Researcher: The target is the protein component of ribonuclease P from Bacteroidota, and the binder is a nanobody.

Target sequence: MINSQTLGRTERLKSRKLIEQVFREGKSITAFPLRLTYARSAVAMSPLQAGFTASSKNFKKATDRNRIKRLLREAYRKQKHQLQSLAPEPEGPIVLFIIYTDKELPTFTLVEEKMKQLIDKLLNQLTINP

Starting binder: QVQLQESGGGLVQPGGSLRLSCAASGLTFPNYDEGWFRQAPGKEREFVAMIDGENDDGDYADSVKGRFTISRDNGKNTVYLQMDSLKPEDTAVYYCAAAQQFLRPPGAFELYYSWGQGTQVTVSS

Here is the predicted structure of the unmutated complex.
């Protein structure tokens, strides 16, 4: 049985072309200080792929950005199972990118709370407009 | 190049209402996130409200939920903040913000907020 809370290599969005597609075509959802952009892509290798970042304009130290990315990944990993039930839809795989947009380092509690809100909004959006 | 212009600030009595407007120009991407932040004297900037994509749902700070409503005028690149039941604690400079996305090689997805110059809201008897 695959652990639903793991975040495997094929579930992480690393493809430059897919990231560029999300950039060009993606729809946005916000739960400040988190922002999610997503798109459907027929060429994705996995039903659900996610990428994570922190703004280089807000955080000059790479160690701070890497810390924020780890917090985002961990919060997403714990909660992504809700999205996995919708990802293999006829409209194709879902690719998404989650970014931390505030200037201050977050706590995990904040990230986890806002990740829940973000995922709930995405689920609603995909239910209404699959 | 993105320019944001706030308007609608002013002096109002407690319990009163104001509507702030933010007109944006020079935005280079569809589906912009736009919103409002505020800063009271001697305090840090705080999030007030944000609206995203095609969804009419707003995201609000707890301190303003039920009193403030964010909306977008389709086709005018204008975002509004309706502020009802105003309190002295709402006194601040209100800033409009718009998301600006960019792709940073080698495939990093970045976001930066552009900011307006602010509009003063004063709630005082």
């Amino acid at each position: 049985m695959i652990n639903s809370q793991t975040l495997g290599r094929t579930e992480r969005l690393k493809s430059r072309k897919l990231i560029e597609q999300v950039f060009r075509e993606g729809k946005s959802i916000t739960a400040f200080p988190l922002r999610l952009t997503y798109a459907r892509s027929a060429v994705a290798m996995s039903p659900l792929q996610a990428g994570f970042t922190a703004s280089s304009k807000n955080f000059k130290k790479a160690t701070d950005r890497n810390r924020i990315k780890r917090l985002l990944r961990e919060a997403y990993r714990k909660q992504k199972h809700q999205l996995q039930s919708l990802a293999p839809e006829p409209e194709g795989p879902i690719v998404l990118f989650i970014i931390y947009t505030d200037k201050e380092l977050p706590t995990f509690t904040l990230v986890e709370e806002k990740m829940k809100q973000l995922i709930d909004k995405l689920l609603n959006q995909l239910t209404i407009n699959p | 190049q993105v320019q944001l212009q706030e308007s609608g600030g002013g002096l109002v009595q407690p319990g009163g209402s104001l509507r702030l407007s933010c007109a944006a120009s020079g935005l280079t991407f569809p589906n912009y996130d736009e919103g409002w932040f505020r800063q009271a004297p001697g305090k840090e900037r705080e999030f007030v409200a944000m609206i995203d994509g095609e969804n009419d749902d707003g995201d609000y700070a707890d301190s303003v939920k039920g009193r403030f409503t964010i909306s977008r005028d389709n086709g005018k690149n204008t975002v509004y903040l309706q502020m009802d039941s105003l309190k002295p604690e709402d006194t601040a400079v209100y800033y409009c913000a718009a998301a600006q996305q960019f792709l940073r090689p080698p495939g990093a997805f970045e976001l930066y907020y552009s900011w307006g110059q602010g509009t003063q809201v004063t709630v005082s008897s």

Where does the binder sit?

Modeller: Across the target's strands and an adjoining helix. CDR2 lies along target residues 28 to 32, while CDR3 reaches from target Phe23 to Lys57. Numbering is sequential along each chain, not an antibody scheme. All structures and binding outcomes here are computed, not measured.

Researcher: Summarise the predicted consequence of Leu111Ser, in CDR3.

Modeller: Greatly reduced binding, so the starting design remains the incumbent. The leucine rests against target Arg35, Ile99 and Thr101, and its backbone hydrogen-bonds to target Ser55. With serine, no reliable pose emerges. In this design, at least, the loop seems to need that nonpolar bulk.

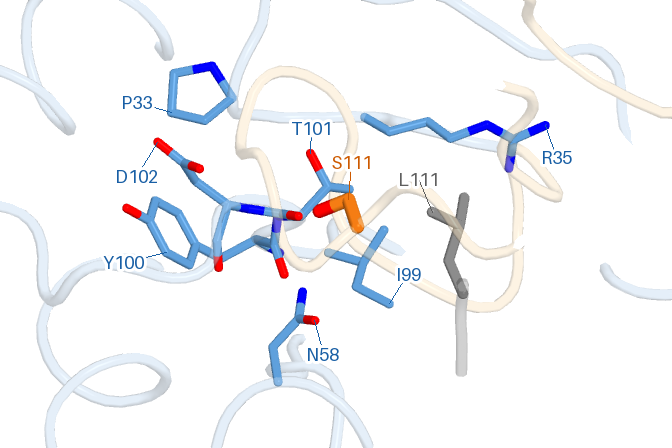
Leu111Ser overlaid on the earlier pose near target Arg35, Ile99 and Thr101, with the old side chain gray, the new one orange and target residues blue. Here and below, any dashes link polar atoms that lie close in one sampled model; the description keeps to bonds found in a majority of the models.

Researcher: Does Pro106Asp, in CDR3, leave predicted affinity intact?

Modeller: It actually increases, making this the incumbent. The proline has no lasting contact, whereas aspartate grazes target Arg16, and the backbone of binder Pro105 gains a hydrogen bond to that arginine. Opposite charges or a freer loop may draw them together.

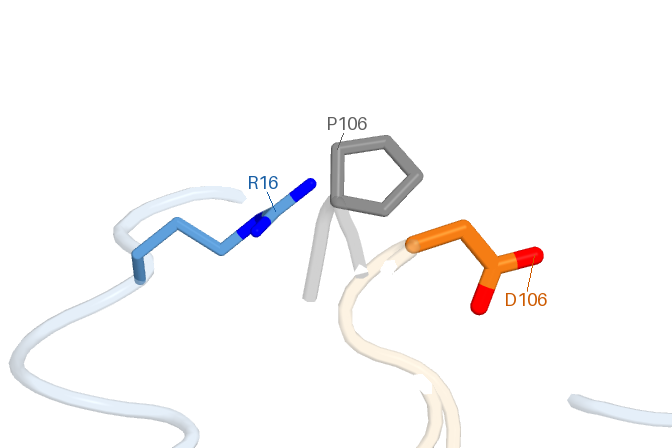
Pro106Asp beside target Arg16.

Researcher: Does Asp52Glu, in CDR2, sacrifice modelled binding strength?

Modeller: Yes, a great deal, and the incumbent stays. Aspartate hydrogen-bonds to the backbone of target Thr30, but glutamate only brushes target Ser28 and Ile29. Binder Asp59 gains a salt bridge to target Lys121, while other contacts disappear. The longer side chain probably fits poorly against this strand.

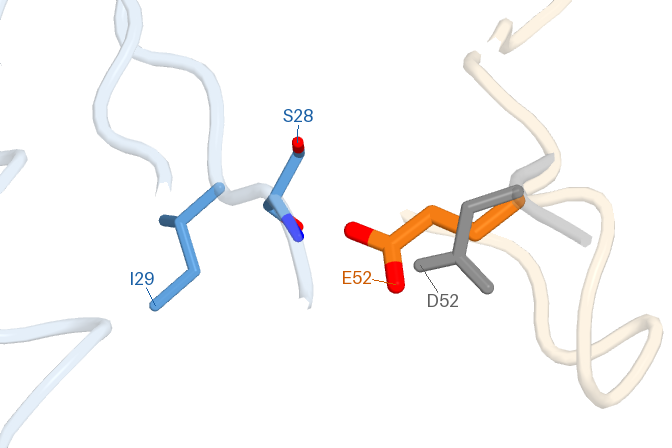
Asp52Glu near target Ser28 and Ile29, with the old binder overlaid on the new pose.

Researcher: Tell me whether Leu103Glu, in CDR3, should bind better or worse than the incumbent.

Modeller: Far worse, by prediction, so it is dropped. Leucine sits against target Glu20 and Phe23 on the helix, and the variant has no dependable pose. Putting a carboxylate beside an aromatic ring and another acid is likely costly.

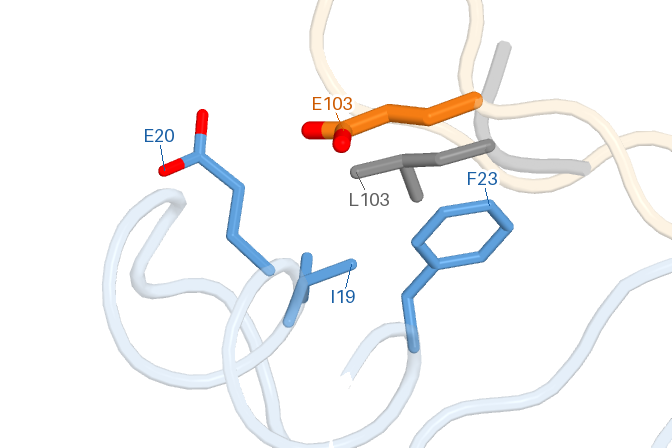
Leu103Glu with target Ile19, Glu20 and Phe23.

Researcher: True or false: Asp59Ala, in CDR2, is expected to outperform the incumbent.

Modeller: False, it is expected to underperform and is not kept. Aspartate lies against target Ala31 and hydrogen-bonds to the backbone of target Phe32. Alanine merely skims target Thr30 and Lys121. Its methyl group cannot make that hydrogen bond, which plausibly explains the loss.

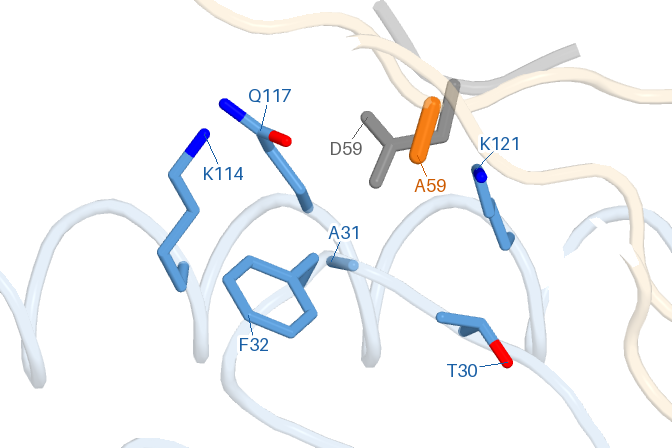
Asp59Ala near target Thr30, Ala31, Phe32 and Lys121.

Researcher: What is the predicted consequence of Tyr113Asn, in CDR3?

Modeller: Sharply reduced binding, leaving the incumbent in place. Tyrosine only lightly touches target Phe32 and Thr101, and asparagine makes no stable contact. Binder Met50 also leaves target Thr30, and binder Glu44 nears the like-charged target Glu104. These changes hardly explain so large a drop; perhaps the ring supports the loop's shape.

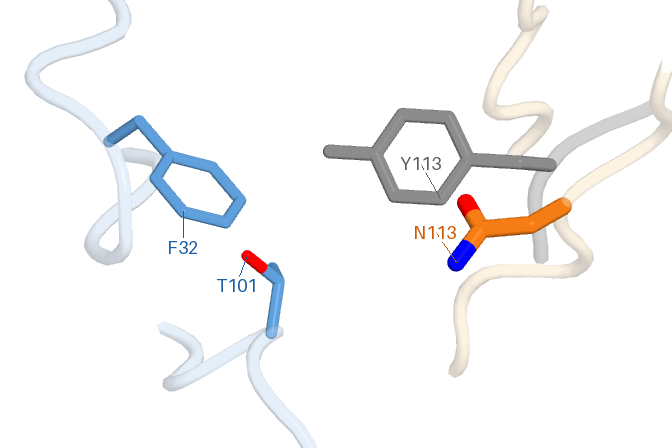
Tyr113Asn with target Phe32 and Thr101.

Researcher: Is computed affinity intact with Leu103Tyr, in CDR3?

Modeller: No, it drops, and leucine stays. Tyrosine keeps the contacts with target Glu20 and Phe23 and adds Ile19. However, binder Phe109 loses target Thr37, and binder Glu44 again approaches target Glu104. The larger ring may nudge its neighbours out of position.

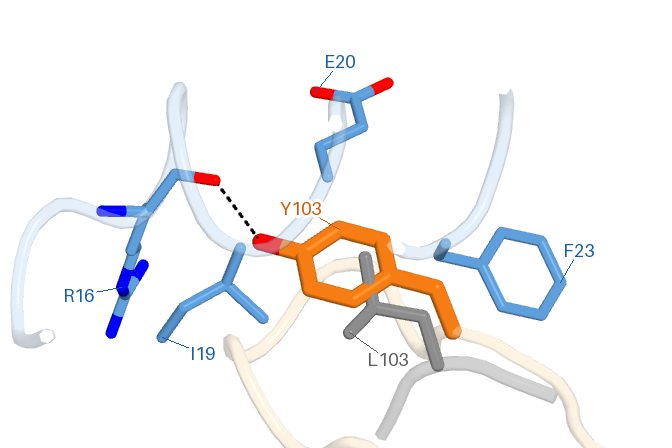
Leu103Tyr with target Arg16, Ile19, Glu20 and Phe23.

Researcher: Does combining Leu103Ile, Asp106Tyr and Tyr113Gln, all in CDR3, cost predicted strength?

Modeller: Yes, heavily, so none is kept. No convincing pose remains. The trial reshapes the side chain against target Glu20 and Phe23, removes the acid near target Arg16, and takes away the ring near target Phe32 and Thr101. Any of these could contribute.

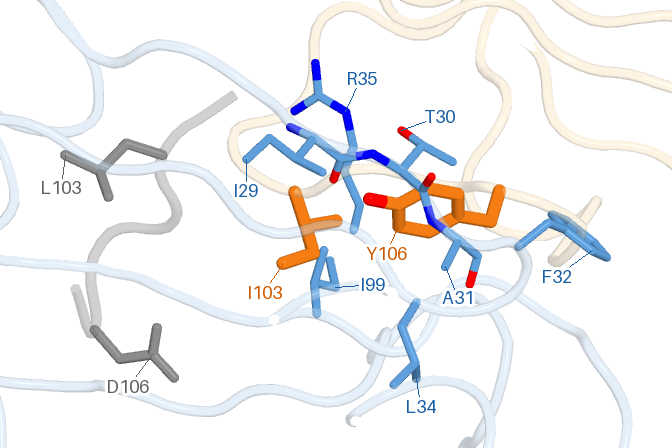
Leu103Ile and Asp106Tyr overlaid on the earlier pose, with target Thr30, Phe32, Arg35 and Ile99.

Researcher: Is Asp59Tyr in CDR2, with Asp106Glu in CDR3, modelled as better or worse?

Modeller: Much worse, and the incumbent holds. The pose becomes uncertain. Tyrosine replaces the carboxylate bonded to the backbone of target Phe32, while glutamate lengthens the acid near target Arg16. The result with Asp59Ala makes the first suspect, but this trial cannot separate them.

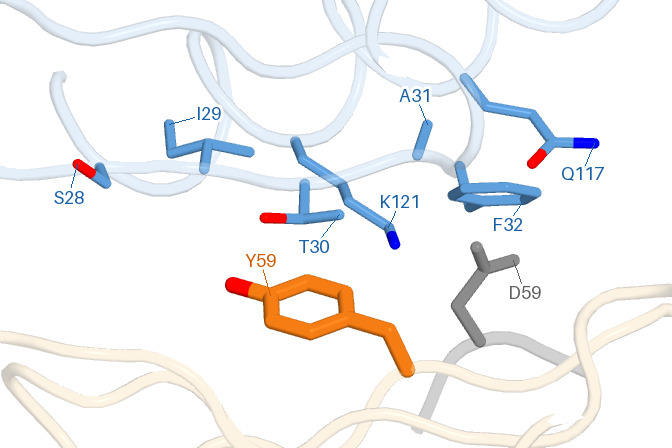
Asp59Tyr near target Thr30, Ala31, Phe32 and Lys121.

Researcher: True or false: Asp52Ile in CDR2, with Tyr112Asp in CDR3, should beat the incumbent.

Modeller: True, the pair is predicted to outperform it, and both carry forward. Isoleucine trades the hydrogen bond to target Thr30 for packing along Ser28, Ile29 and Thr30. Aspartate turns the tyrosine's contact with target Lys57 into a salt bridge. Binder Asp59 also pairs with target Lys121, though binder Asp33 and Met50 lose target Thr30. Both substitutions look chemically suitable, and neither can take sole credit.

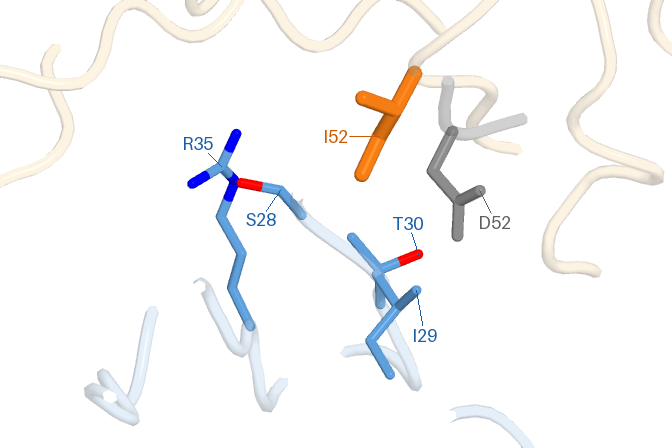
Asp52Ile with target Ser28, Ile29, Thr30 and Arg35.

Researcher: Summarise the prediction for Pro105Tyr with Tyr113Met, both in CDR3.

Modeller: Greatly reduced binding, and both are discarded. Binder position 105 keeps its backbone hydrogen bond to target Arg16, while methionine loses the tyrosine's faint contacts with target Phe32 and Thr101. That explains little. Losing the proline's rigidity or the support of the ring at 113 might unsettle the loop.

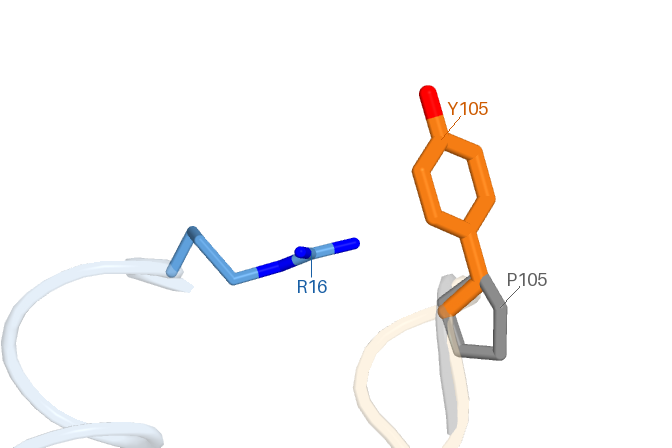
Pro105Tyr beside target Arg16.

Researcher: Does Glu54Asn, in CDR2, preserve expected affinity?

Modeller: It actually raises it, giving a new incumbent. Glutamate has no persistent contact here, but asparagine hydrogen-bonds to the backbone of target Gly26 and Ser28. Binder Asn55 now bonds to target Gln125, and binder Asp57 engages target Ile29 and Thr30, though the salt bridge from binder Asp59 goes. The short, neutral amide can donate bonds to backbone carbonyls, which probably helps seat the loop.

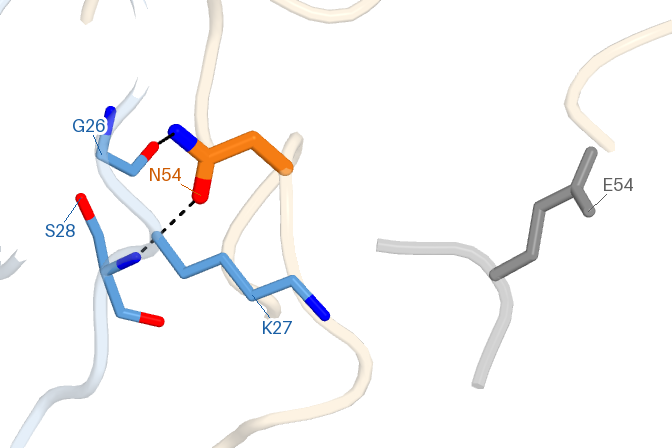
Glu54Asn with target Gly26, Lys27 and Ser28, the old binder overlaid on the new pose.

Researcher: Does Glu110Asp, in CDR3, give up any predicted strength?

Modeller: No, strength is about the same, so the incumbent stays. Both acids hydrogen-bond to target Ser55 and Ser56, including the latter's backbone. This target loop apparently accommodates either length.

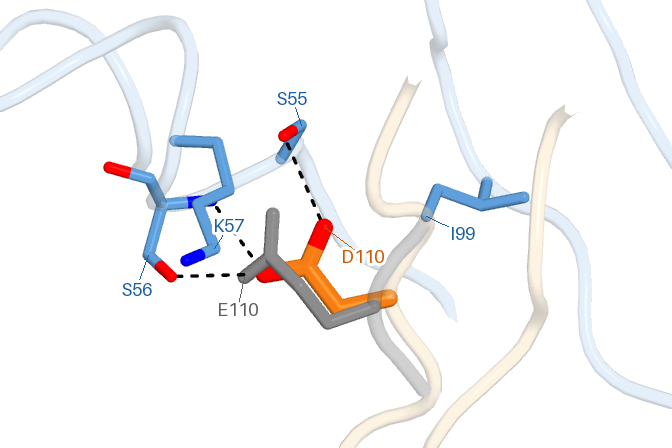
Glu110Asp with target Ser55, Ser56, Lys57 and Ile99.

Researcher: Are Asn55Leu and Gly58Thr in CDR2, with Leu111Ser in CDR3, predicted to bind better or worse?

Modeller: Better, and all three join the incumbent. Leucine 55 exchanges hydrogen bonds to target Ser28 and Gln125 for packing against Lys27 and Gln125, whose carbon stretches can suit a nonpolar partner. Threonine keeps the glycine's backbone bond to target Lys121. Serine only grazes target Arg35, Ile99 and Thr101, while binder Gln101 gains packing on target Arg35 but loses Phe23 and Thr37. Leu111Ser was very damaging alone in the starting design, so accumulated contacts may now compensate. Nothing shows that serine itself helps.

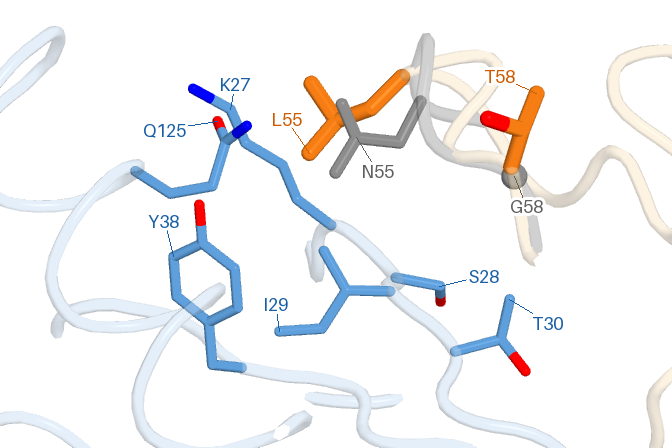
Asn55Leu and Gly58Thr with target Lys27, Ser28, Ile29, Thr30 and Gln125.

Researcher: True or false: Ile52Tyr, in CDR2, is expected to outdo the incumbent.

Modeller: False, it is expected to fall far short and is dropped. Isoleucine covers target Ser28, Ile29, Thr30 and Arg35, whereas tyrosine retains only the last two. Binder Met50 loses target Phe32 and binder Asn54 loses target Lys27, despite some new CDR3 contacts. The ring seems too bulky to let CDR2 lie close.

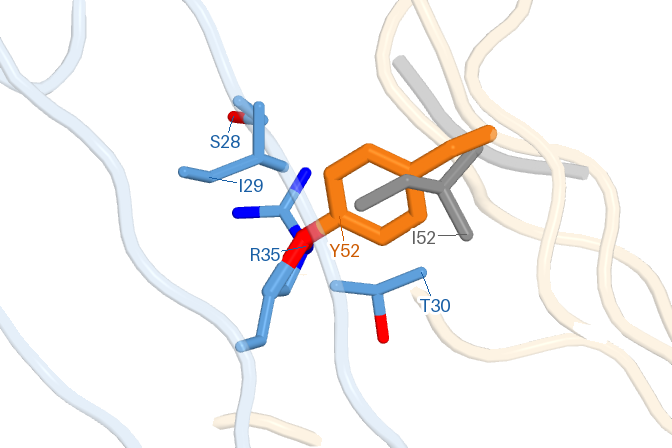
Ile52Tyr with target Ser28, Ile29, Thr30 and Arg35.

Researcher: Which design comes out best overall?

Modeller: The one carrying Asp52Ile, Glu54Asn, Asn55Leu, Gly58Thr, Pro106Asp, Leu111Ser and Tyr112Asp. It is predicted to bind far better than the start, with a confidently modelled interface.

Final binder: QVQLQESGGGLVQPGGSLRLSCAASGLTFPNYDEGWFRQAPGKEREFVAMIIGNLDDTDYADSVKGRFTISRDNGKNTVYLQMDSLKPEDTAVYYCAAAQQFLRPDGAFESDYSWGQGTQVTVSS

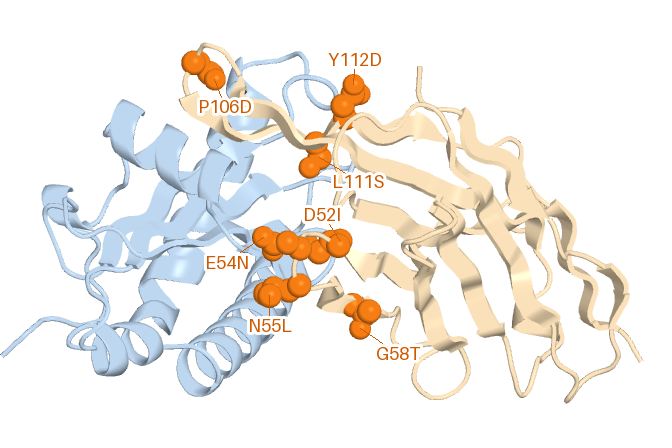
The whole final complex, with the target pale blue, the binder pale orange and side chains that differ from the start as orange spheres.

Researcher: What does this target want from a binder?

Modeller: Along the strand from target Lys27 to Thr30 and its flanking loops, the predictions favor a compact side chain at binder position 52, plus backbone hydrogen bonds from binder Asn54, Asp57 and Asp59. Nonpolar groups cover two patches: binder Leu103 and Phe109 around target Ile19 and Phe23, and binder Phe37, Phe47 and Met50 around target Phe32.

They also favor acids facing the target's basic residues: binder Asp33 at Arg35, Asp57 at Lys121, Asp106 near Arg16 and Asp112 at Lys57. Either acid serves at binder position 110. Several of these contacts were never tested individually.

On the binder, the predictions argue against glutamate or tyrosine at 52 and 103, against losing Asp59, and against replacing Tyr113 despite its sparse contacts. Shrinking Leu111 is risky, as it is tolerated only alongside other mutations.